# Editing a nanobody against a BclA C-terminal domain-containing protein

Our target is a BclA C-terminal domain-containing protein from Lachnospiraceae, or possibly one domain of it: MPLVFDRNGAVLGDAVVHGQNSPDITIRQPGTYYVSFHGAVTPGPGAAFPLSVRLFLTSQGTEVAGASAVHTFTAPGTTAGMSFSQILDVSSAPAVLQVNSEGGGFIYGEVNICVIKLY

Our starting binder is this nanobody: EVQLQASGGGLVQPGGSLRLSCAASGITISDLFLSWYRQAPGKQREVVATILPDGRTFYQDSVEGRFTISRDMAKNTVYLQMNSLKPEDTAVYFCNAIRLDPSPEEYWGQGTQVTVSS

Structure prediction before any mutation:
Amino acid sequence: MPLVFDRNGAVLGDAVVHGQNSPDITIRQPGTYYVSFHGAVTPGPGAAFPLSVRLFLTSQGTEVAGASAVHTFTAPGTTAGMSFSQILDVSSAPAVLQVNSEGGGFIYGEVNICVIKLY
Amino acid sequence: EVQLQASGGGLVQPGGSLRLSCAASGITISDLFLSWYRQAPGKQREVVATILPDGRTFYQDSVEGRFTISRDMAKNTVYLQMNSLKPEDTAVYFCNAIRLDPSPEEYWGQGTQVTVSS
Repeated sequence: MPLVFDRNGAVLGDAVVHGQNSPDITIRQPGTYYVSFHGAVTPGPGAAFPLSVRLFLTSQGTEVAGASAVHTFTAPGTTAGMSFSQILDVSSAPAVLQVNSEGGGFIYGEVNICVIKLY
Repeated sequence: EVQLQASGGGLVQPGGSLRLSCAASGITISDLFLSWYRQAPGKQREVVATILPDGRTFYQDSVEGRFTISRDMAKNTVYLQMNSLKPEDTAVYFCNAIRLDPSPEEYWGQGTQVTVSS
């Protein structure tokens, strides 16, 4: 399930666009990019423990190798800060990035993704 | 207030050298992504060099081997040493800084003109 980024959680740099309250981060130019994600994750109501969450970056729906994070919750009412970063080669534009989650229903706070064109 | 002040541009003959400087105030450069962009007349602005907070550097193919990005933490300044300049390097050059922590922000300096002609 792709995470939705609100007004201030996205994207710096000339070659990248993001619409408000959208899961989509669109790269408009080919190139090499640094991608950084940060967010707070909390188990949703009614979860059974242990519960693992995996967050991962996709480009055009395909997982980007190495751009992922995993956390295992052992109790309700706990929040984990999760992050990953990766260098991504984009050979053709436009390319739509999303951060996806798996492992159950989670509550996300303070999510932020930054995409910086390196060269 | 955060300011990036770029300087060092000028007119130079092909094969010559220039050093661009970008002095930062209101922010410390040590944890920033720092880049030099250029924009030639009638073209889109493009990134030519980037230095990451950990010191890794990246260069556009057309400038690799000729341009060097560097930082001086004591002077809070990022540099672009441009050697073996060619007419196609003629452009307005801009410094750019991106802070990721505590929140993402992007800062641009004013442009400095570099002209390479005989």

The site is largely a surface of strands, including the target's Val11, Tyr34, Ser36, His38, Ile87 and Asn112 to Lys117, with Asp14, Leu118 and Tyr119 in loops. Numbering is sequential along each chain and follows no antibody scheme.

On the binder, Phe33 in CDR1 rests against the target's Tyr34 and Ile116. Framework Arg45 forms a salt bridge with the target's Asp14, while Val47 and CDR2's Thr50 and Phe58 gather around the end of the target chain. CDR3 reaches the target's Leu12, Asn112, Cys114 and Ile116.

Every structure and binding change here is a model's prediction, not an experimental observation. We compare each candidate with the working design, the best one so far.

## F58L and I98R

We begin with F58L and I98R, a pair computed to be strongly unfavorable. The model cannot place this binder reliably. In CDR2, Phe58 had covered the target's Ile87, Leu118 and Tyr119, and in CDR3, Ile98 had met its Leu12 and Ile116. Shrinking one nonpolar side chain and charging the other could each do harm.

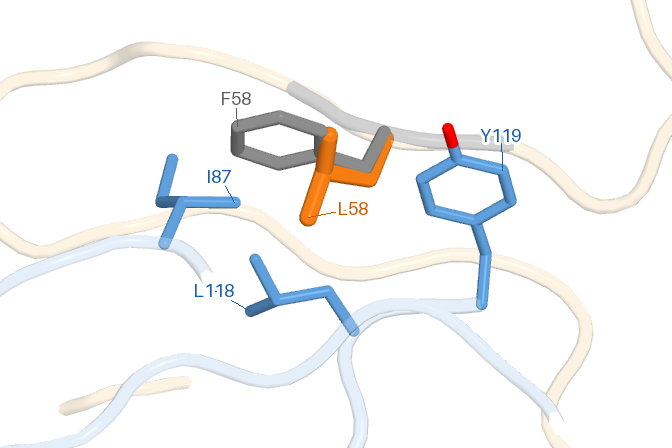
F58L overlaid on the earlier pose beside Ile87, Leu118 and Tyr119, with the old side chain gray, the new one orange and target residues blue. Dashes in these pictures mark polar contacts in a single prediction; the discussion ignores those that don't recur across predictions.

## T50V and Y59I

With T50V and Y59I, both in CDR2, computed binding goes down sharply. No dependable pose emerges. Thr50 had touched the target's Leu118 and hydrogen-bonded to its backbone, whereas Tyr59 only grazed the target's Tyr119. Valine keeps threonine's shape without its hydroxyl, so the missing bond is a natural suspect.

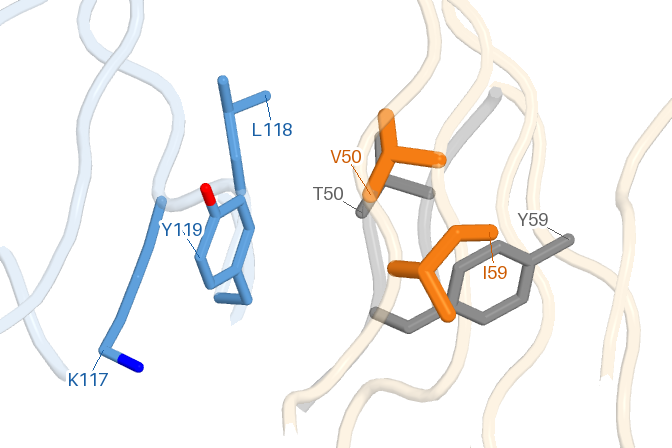
T50V and Y59I near the target's Lys117, Leu118 and Tyr119.

## F33L and L100I

The candidate carrying F33L and L100I outperforms the working design in silico. Leu33 keeps phenylalanine's contacts with the target's Tyr34 and Ile116, while the side chain at CDR3 position 100 trades the target's Cys114 for Tyr34. The binder's Pro104 and Glu106 pick up the target's Val11, and Ile98 lets go of Leu12. Perhaps the loops settle more comfortably, though we cannot credit either edit alone. Both are carried forward.

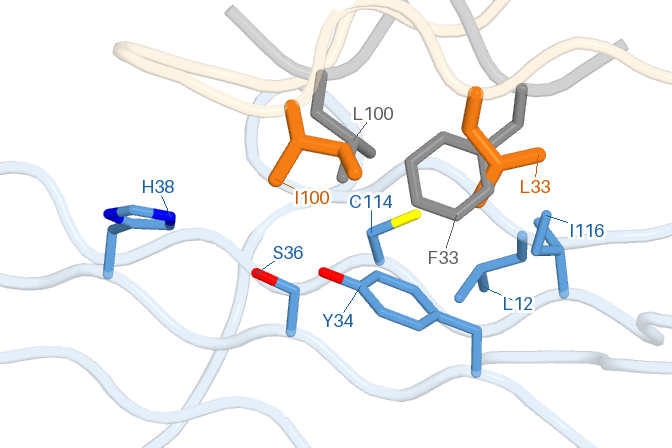
L100I and F33L among the target's Tyr34, Cys114 and Ile116.

## F58M and D101Y

F58M together with D101Y is predicted to diminish binding greatly. Met58 keeps the target's Tyr119, adding a backbone hydrogen bond, but exchanges Ile87 and Leu118 for Thr32. In CDR3, Tyr101 leans on the target's His38, which aspartate only brushed. Meanwhile the binder's Arg45 loses its salt bridge, and Val47 leaves the target's Lys117 and Leu118. The new contacts apparently cannot repay those framework losses.

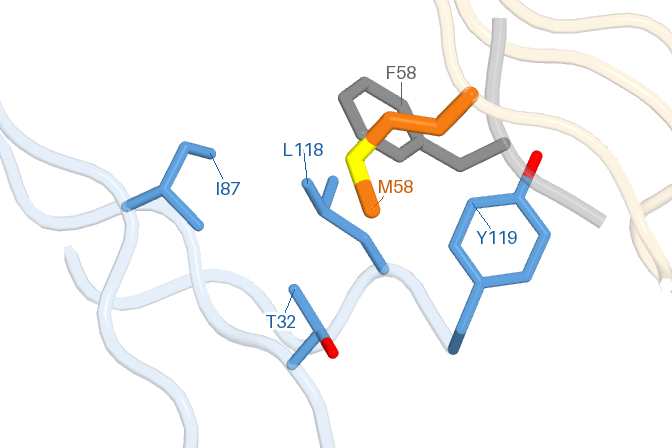
F58M with the target's Thr32, Ile87, Leu118 and Tyr119.

## P102V and P104V

Replacing CDR3's prolines through P102V and P104V is inferior by the score. Position 102, previously peripheral, gains a backbone hydrogen bond to the target's Asn112. Val104, however, meets the target's Gly9 and Cys114 in place of proline's Val11, Asn112 and Cys114, and the binder's Val47 loses Lys117. Valine may simply fit this stretch less well.

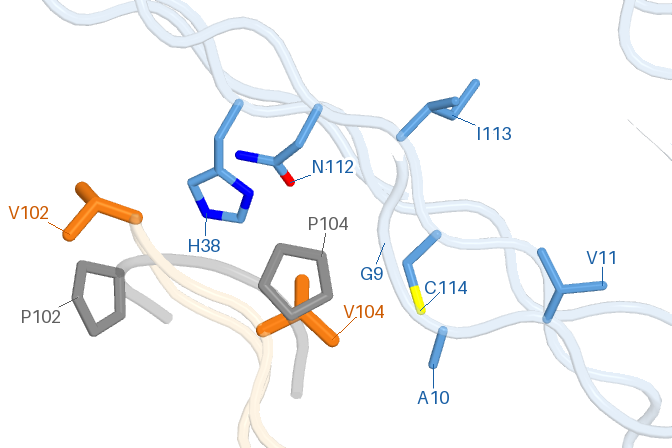
P104V and P102V near the target's Gly9, Val11, Asn112 and Cys114.

## T50I and L52V

T50I with L52V underperforms by a wide margin in silico. The binder's placement becomes uncertain. Leu52 in CDR2 had only skimmed the target's Tyr34, Ile87 and Leu118, so suspicion falls again on position 50, where isoleucine adds bulk and offers no hydroxyl.

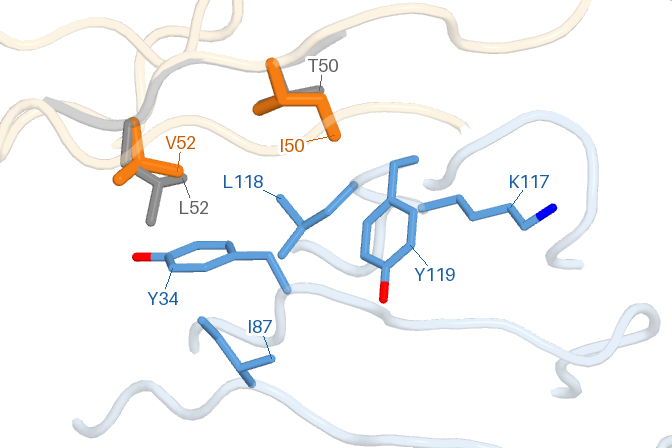
T50I and L52V overlaid on the earlier pose near the target's Tyr34, Ile87 and Leu118.

## T50A and I100V

For T50A and I100V, computed binding drops steeply. There is no trustworthy pose to inspect. Valine shortens a side chain that lay against the target's Tyr34, and alanine removes the hydroxyl beside its Leu118. Since smaller, similar and larger replacements for Thr50 fare alike, size seems an unlikely explanation.

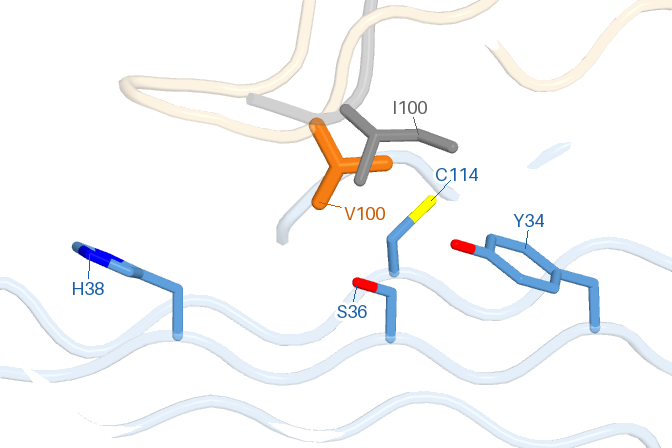
I100V near the target's Tyr34, Ser36, His38 and Cys114.

## L33F, I100P and E105K

The combination of L33F, I100P and E105K is computed to be highly unfavorable. The model settles on no convincing arrangement. Phe33 was workable at the start, which points toward CDR3. There, proline constrains the backbone beside the target's Tyr34, and lysine reverses a charge at the fringe of its Val11.

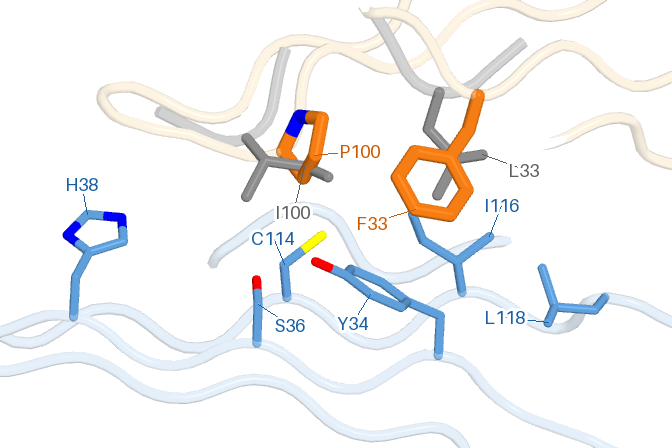
L33F and I100P near the target's Tyr34, Cys114 and Ile116.

## F58I and S103T

F58I plus S103T is far inferior by the score. The predicted pose is unreliable. CDR3's Ser103 hardly reached the target's Asn112, so the likelier cause is position 58, where branched isoleucine may not cover the target's Ile87, Leu118 and Tyr119 as a flat ring does.

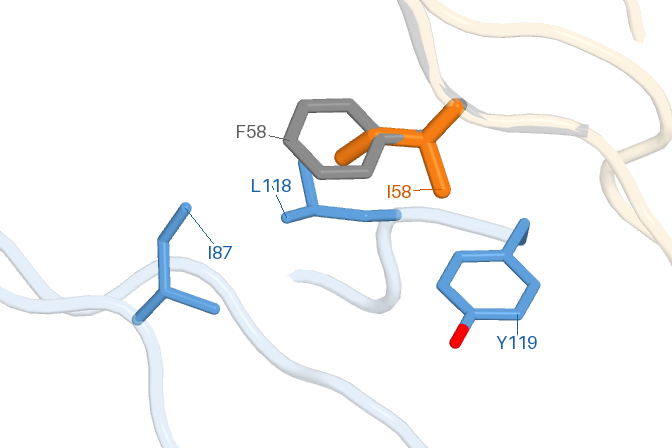
F58I overlaid on the earlier pose with the target's Ile87, Leu118 and Tyr119.

## R56M, D101T and S103N

R56M, D101T and S103N are together predicted to diminish binding. Met56 in CDR2 stays as marginal to the target's Ile87 as arginine was. Thr101 moves against the target's His38, Asn103 finds no lasting partner, and the binder's Pro102 gains a backbone hydrogen bond to Asn112. These contacts do not explain the decline.

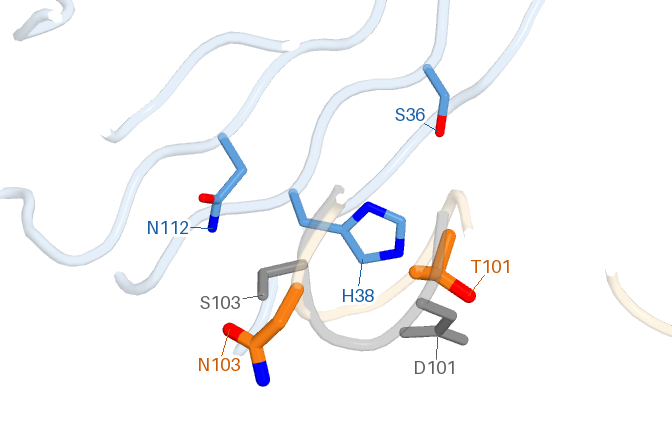
D101T and S103N near the target's Ser36, His38 and Asn112.

## L52A, F58L and E105H

With L52A, F58L and E105H, the candidate underperforms severely in silico. The binder shifts. Ala52 now meets the target's Tyr34, Leu58 holds Ile87 and Tyr119 but loses Leu118, and His105 has no stable contact. New hydrogen bonds reach the target's Tyr119 and Gln86, yet the Arg45 salt bridge and Val47's hold on Lys117 and Leu118 disappear. F58M came with the same framework losses, suggesting that the ring helps set the binder's orientation.

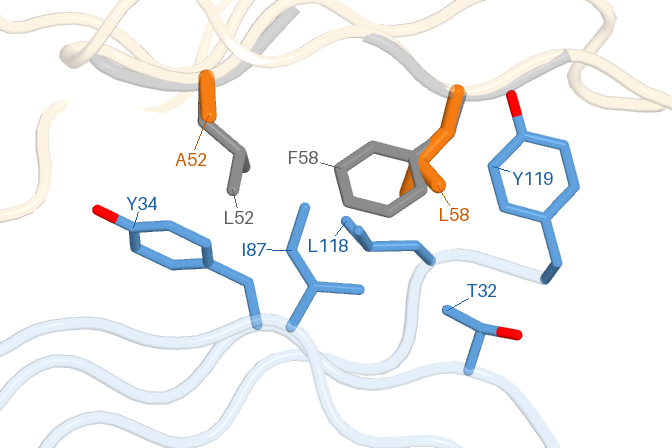
F58L and L52A, with the old binder overlaid on the new pose, near the target's Tyr34, Ile87, Leu118 and Tyr119.

## I100V and D101S

I100V and D101S leave computed binding essentially unchanged. Val100 still touches the target's Tyr34, and Ser101 makes a hydrogen bond to its His38, while the binder's Leu33 loses Ile116. Gains and losses may cancel, and we keep neither edit. Valine's acceptability here does make T50A the likelier culprit in their earlier pairing.

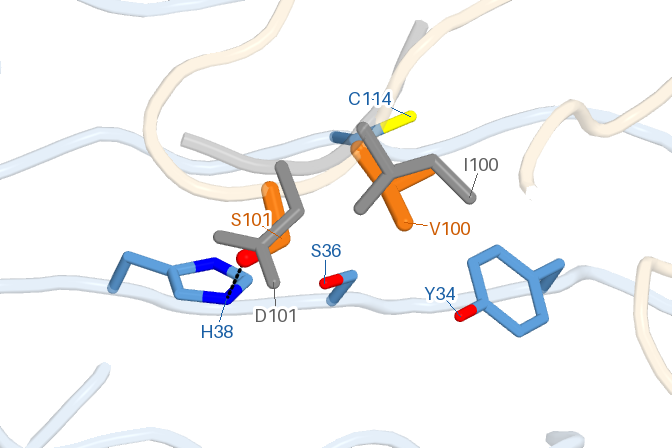
I100V and D101S beside the target's Tyr34, Ser36 and His38.

## Y59I, I100L and E105H

Taken together, Y59I, I100L and E105H are predicted to boost binding. The restored Leu100 spans the target's Tyr34 and Cys114, where isoleucine reached only Tyr34, and the binder's Leu52 also settles against Tyr34. Ile59 and His105 remain peripheral, like their predecessors. Fuller nonpolar packing is a plausible cause, though no edit is isolated. All three join the working design, and tolerance of Ile59 strengthens the earlier case against T50V.

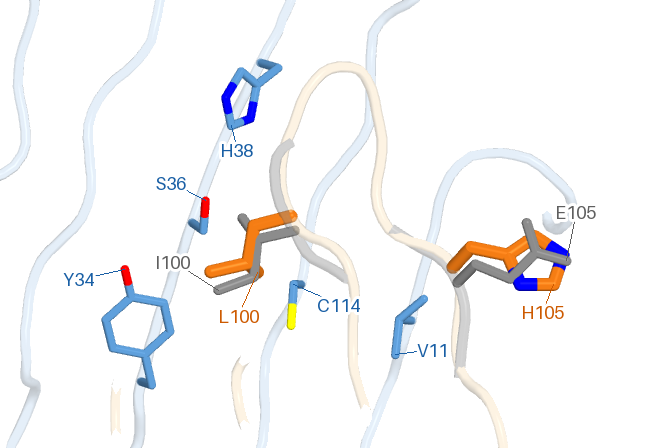
I100L and E105H near the target's Val11, Tyr34 and Cys114.

## L100N and S103M

The pairing of L100N and S103M is computed to be unfavorable. Asn100 replaces leucine's nonpolar contacts with hydrogen bonds to the target's Tyr34 and Ser36, and Met103 lies against Asn112, which serine scarcely reached. A polar group must shed water to bind, so the new bonds may not make up for the lost packing.

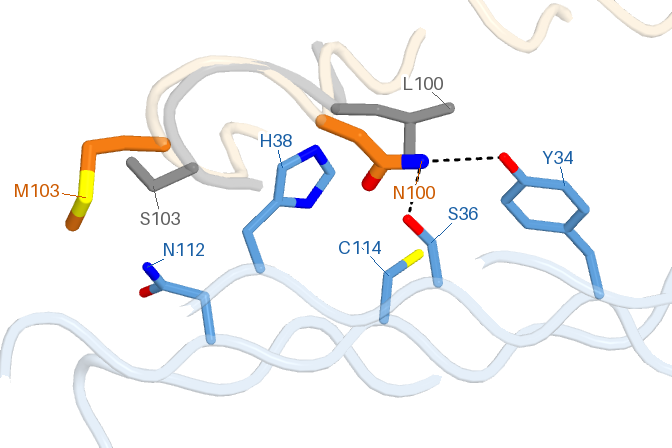
L100N and S103M with the target's Tyr34, Ser36, Asn112 and Cys114.

## T50G and S103R

Computed binding goes far down with T50G and S103R. The model finds no secure placement. Arginine brings bulk and charge near the target's Asn112, but the familiar change is at position 50, where glycine leaves no side chain to engage the target's Leu118.

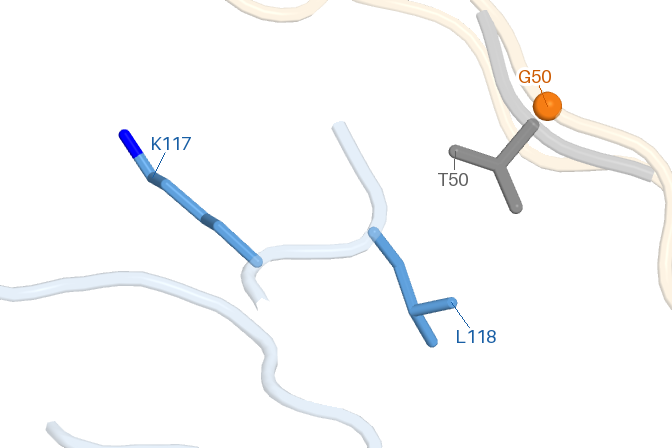
T50G overlaid on the earlier pose beside the target's Lys117 and Leu118.

## D101S and P104N

The candidate with D101S and P104N is superior by the score. Pro104 had rested on the target's Val11 and Asn112. Asn104 hydrogen-bonds to Ser36, including its backbone, and to Asn112, while lying against Asn112 and Cys114. The backbones of the binder's Leu100 and Pro102 now bond to the target's His38, although Leu100 gives up Cys114. Ser101 itself only grazes His38, so the network around Asn104 seems the likelier source of the gain. We carry both edits forward.

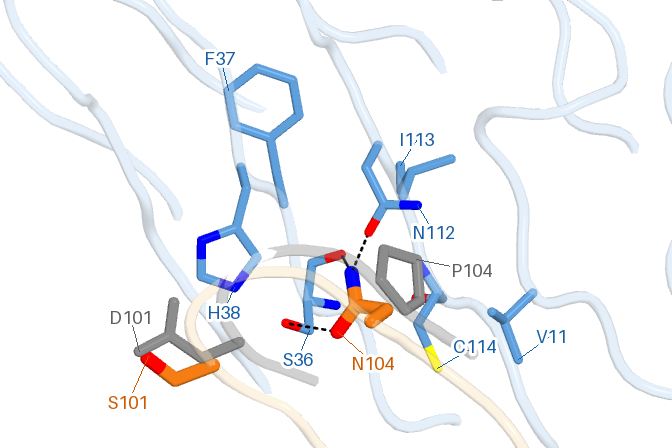
P104N and D101S among the target's Ser36, His38, Asn112 and Cys114.

## L33Y and F58L

L33Y with F58L is predicted to diminish binding drastically. No credible pose remains. Tyrosine might crowd the target's Tyr34 and Ile116, although phenylalanine once fitted there. Leucine again removes the ring from the target's Ile87, Leu118 and Tyr119, a loss that has consistently accompanied steep declines.

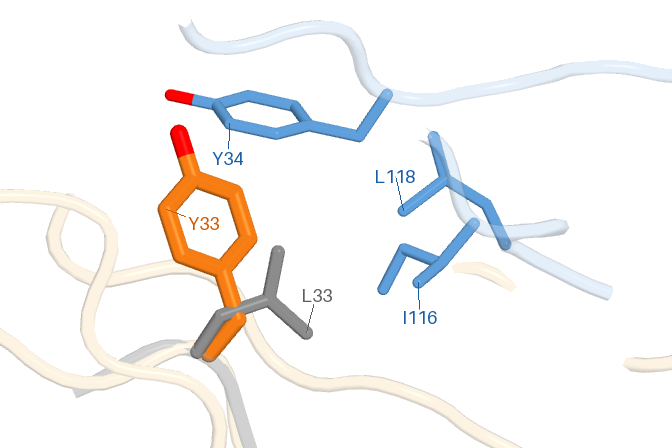
L33Y overlaid on the earlier pose near the target's Tyr34, Ile116 and Leu118.

## What this target wants from a binder

The best design carries F33L, Y59I, D101S, P104N and E105H. It far outperforms the start in silico, and its interface is confidently predicted.

Here is its sequence: EVQLQASGGGLVQPGGSLRLSCAASGITISDLLLSWYRQAPGKQREVVATILPDGRTFIQDSVEGRFTISRDMAKNTVYLQMNSLKPEDTAVYFCNAIRLSPSNHEYWGQGTQVTVSS

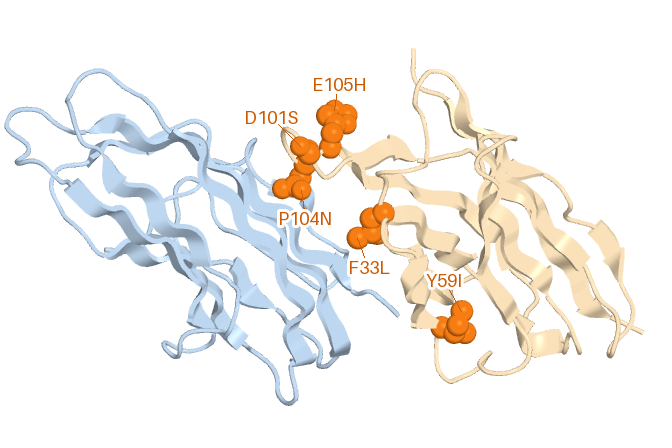
The final complex, with the target pale blue, the binder pale orange and side chains that differ from the start as orange spheres.

The predictions favor preserving the grip on the end of the target chain. That means a small hydroxyl side chain, Thr50, bonding to the target's Leu118 backbone, and an aromatic Phe58 across its Ile87, Leu118 and Tyr119. Every replacement at either position comes with a large computed loss, although always alongside other edits. Binder Val47 and the Arg45 salt bridge to the target's Asp14 support this region.

Along the strands, the predictions favor nonpolar side chains at binder positions 33, 98 and 100, with leucines against the target's Tyr34 and Ile98 against its Val11, Cys114 and Ile116. At position 104 they favor asparagine, whose amide suits the target's polar Ser36 and Asn112, with the neighboring CDR3 backbone bonding to His38.

They argue against nonpolar replacements for Thr50, aliphatic replacements for Phe58 and, more tentatively, charge at position 98 or asparagine or proline at position 100. Above all, they discourage gaining new contacts at the expense of those that hold the binder in place.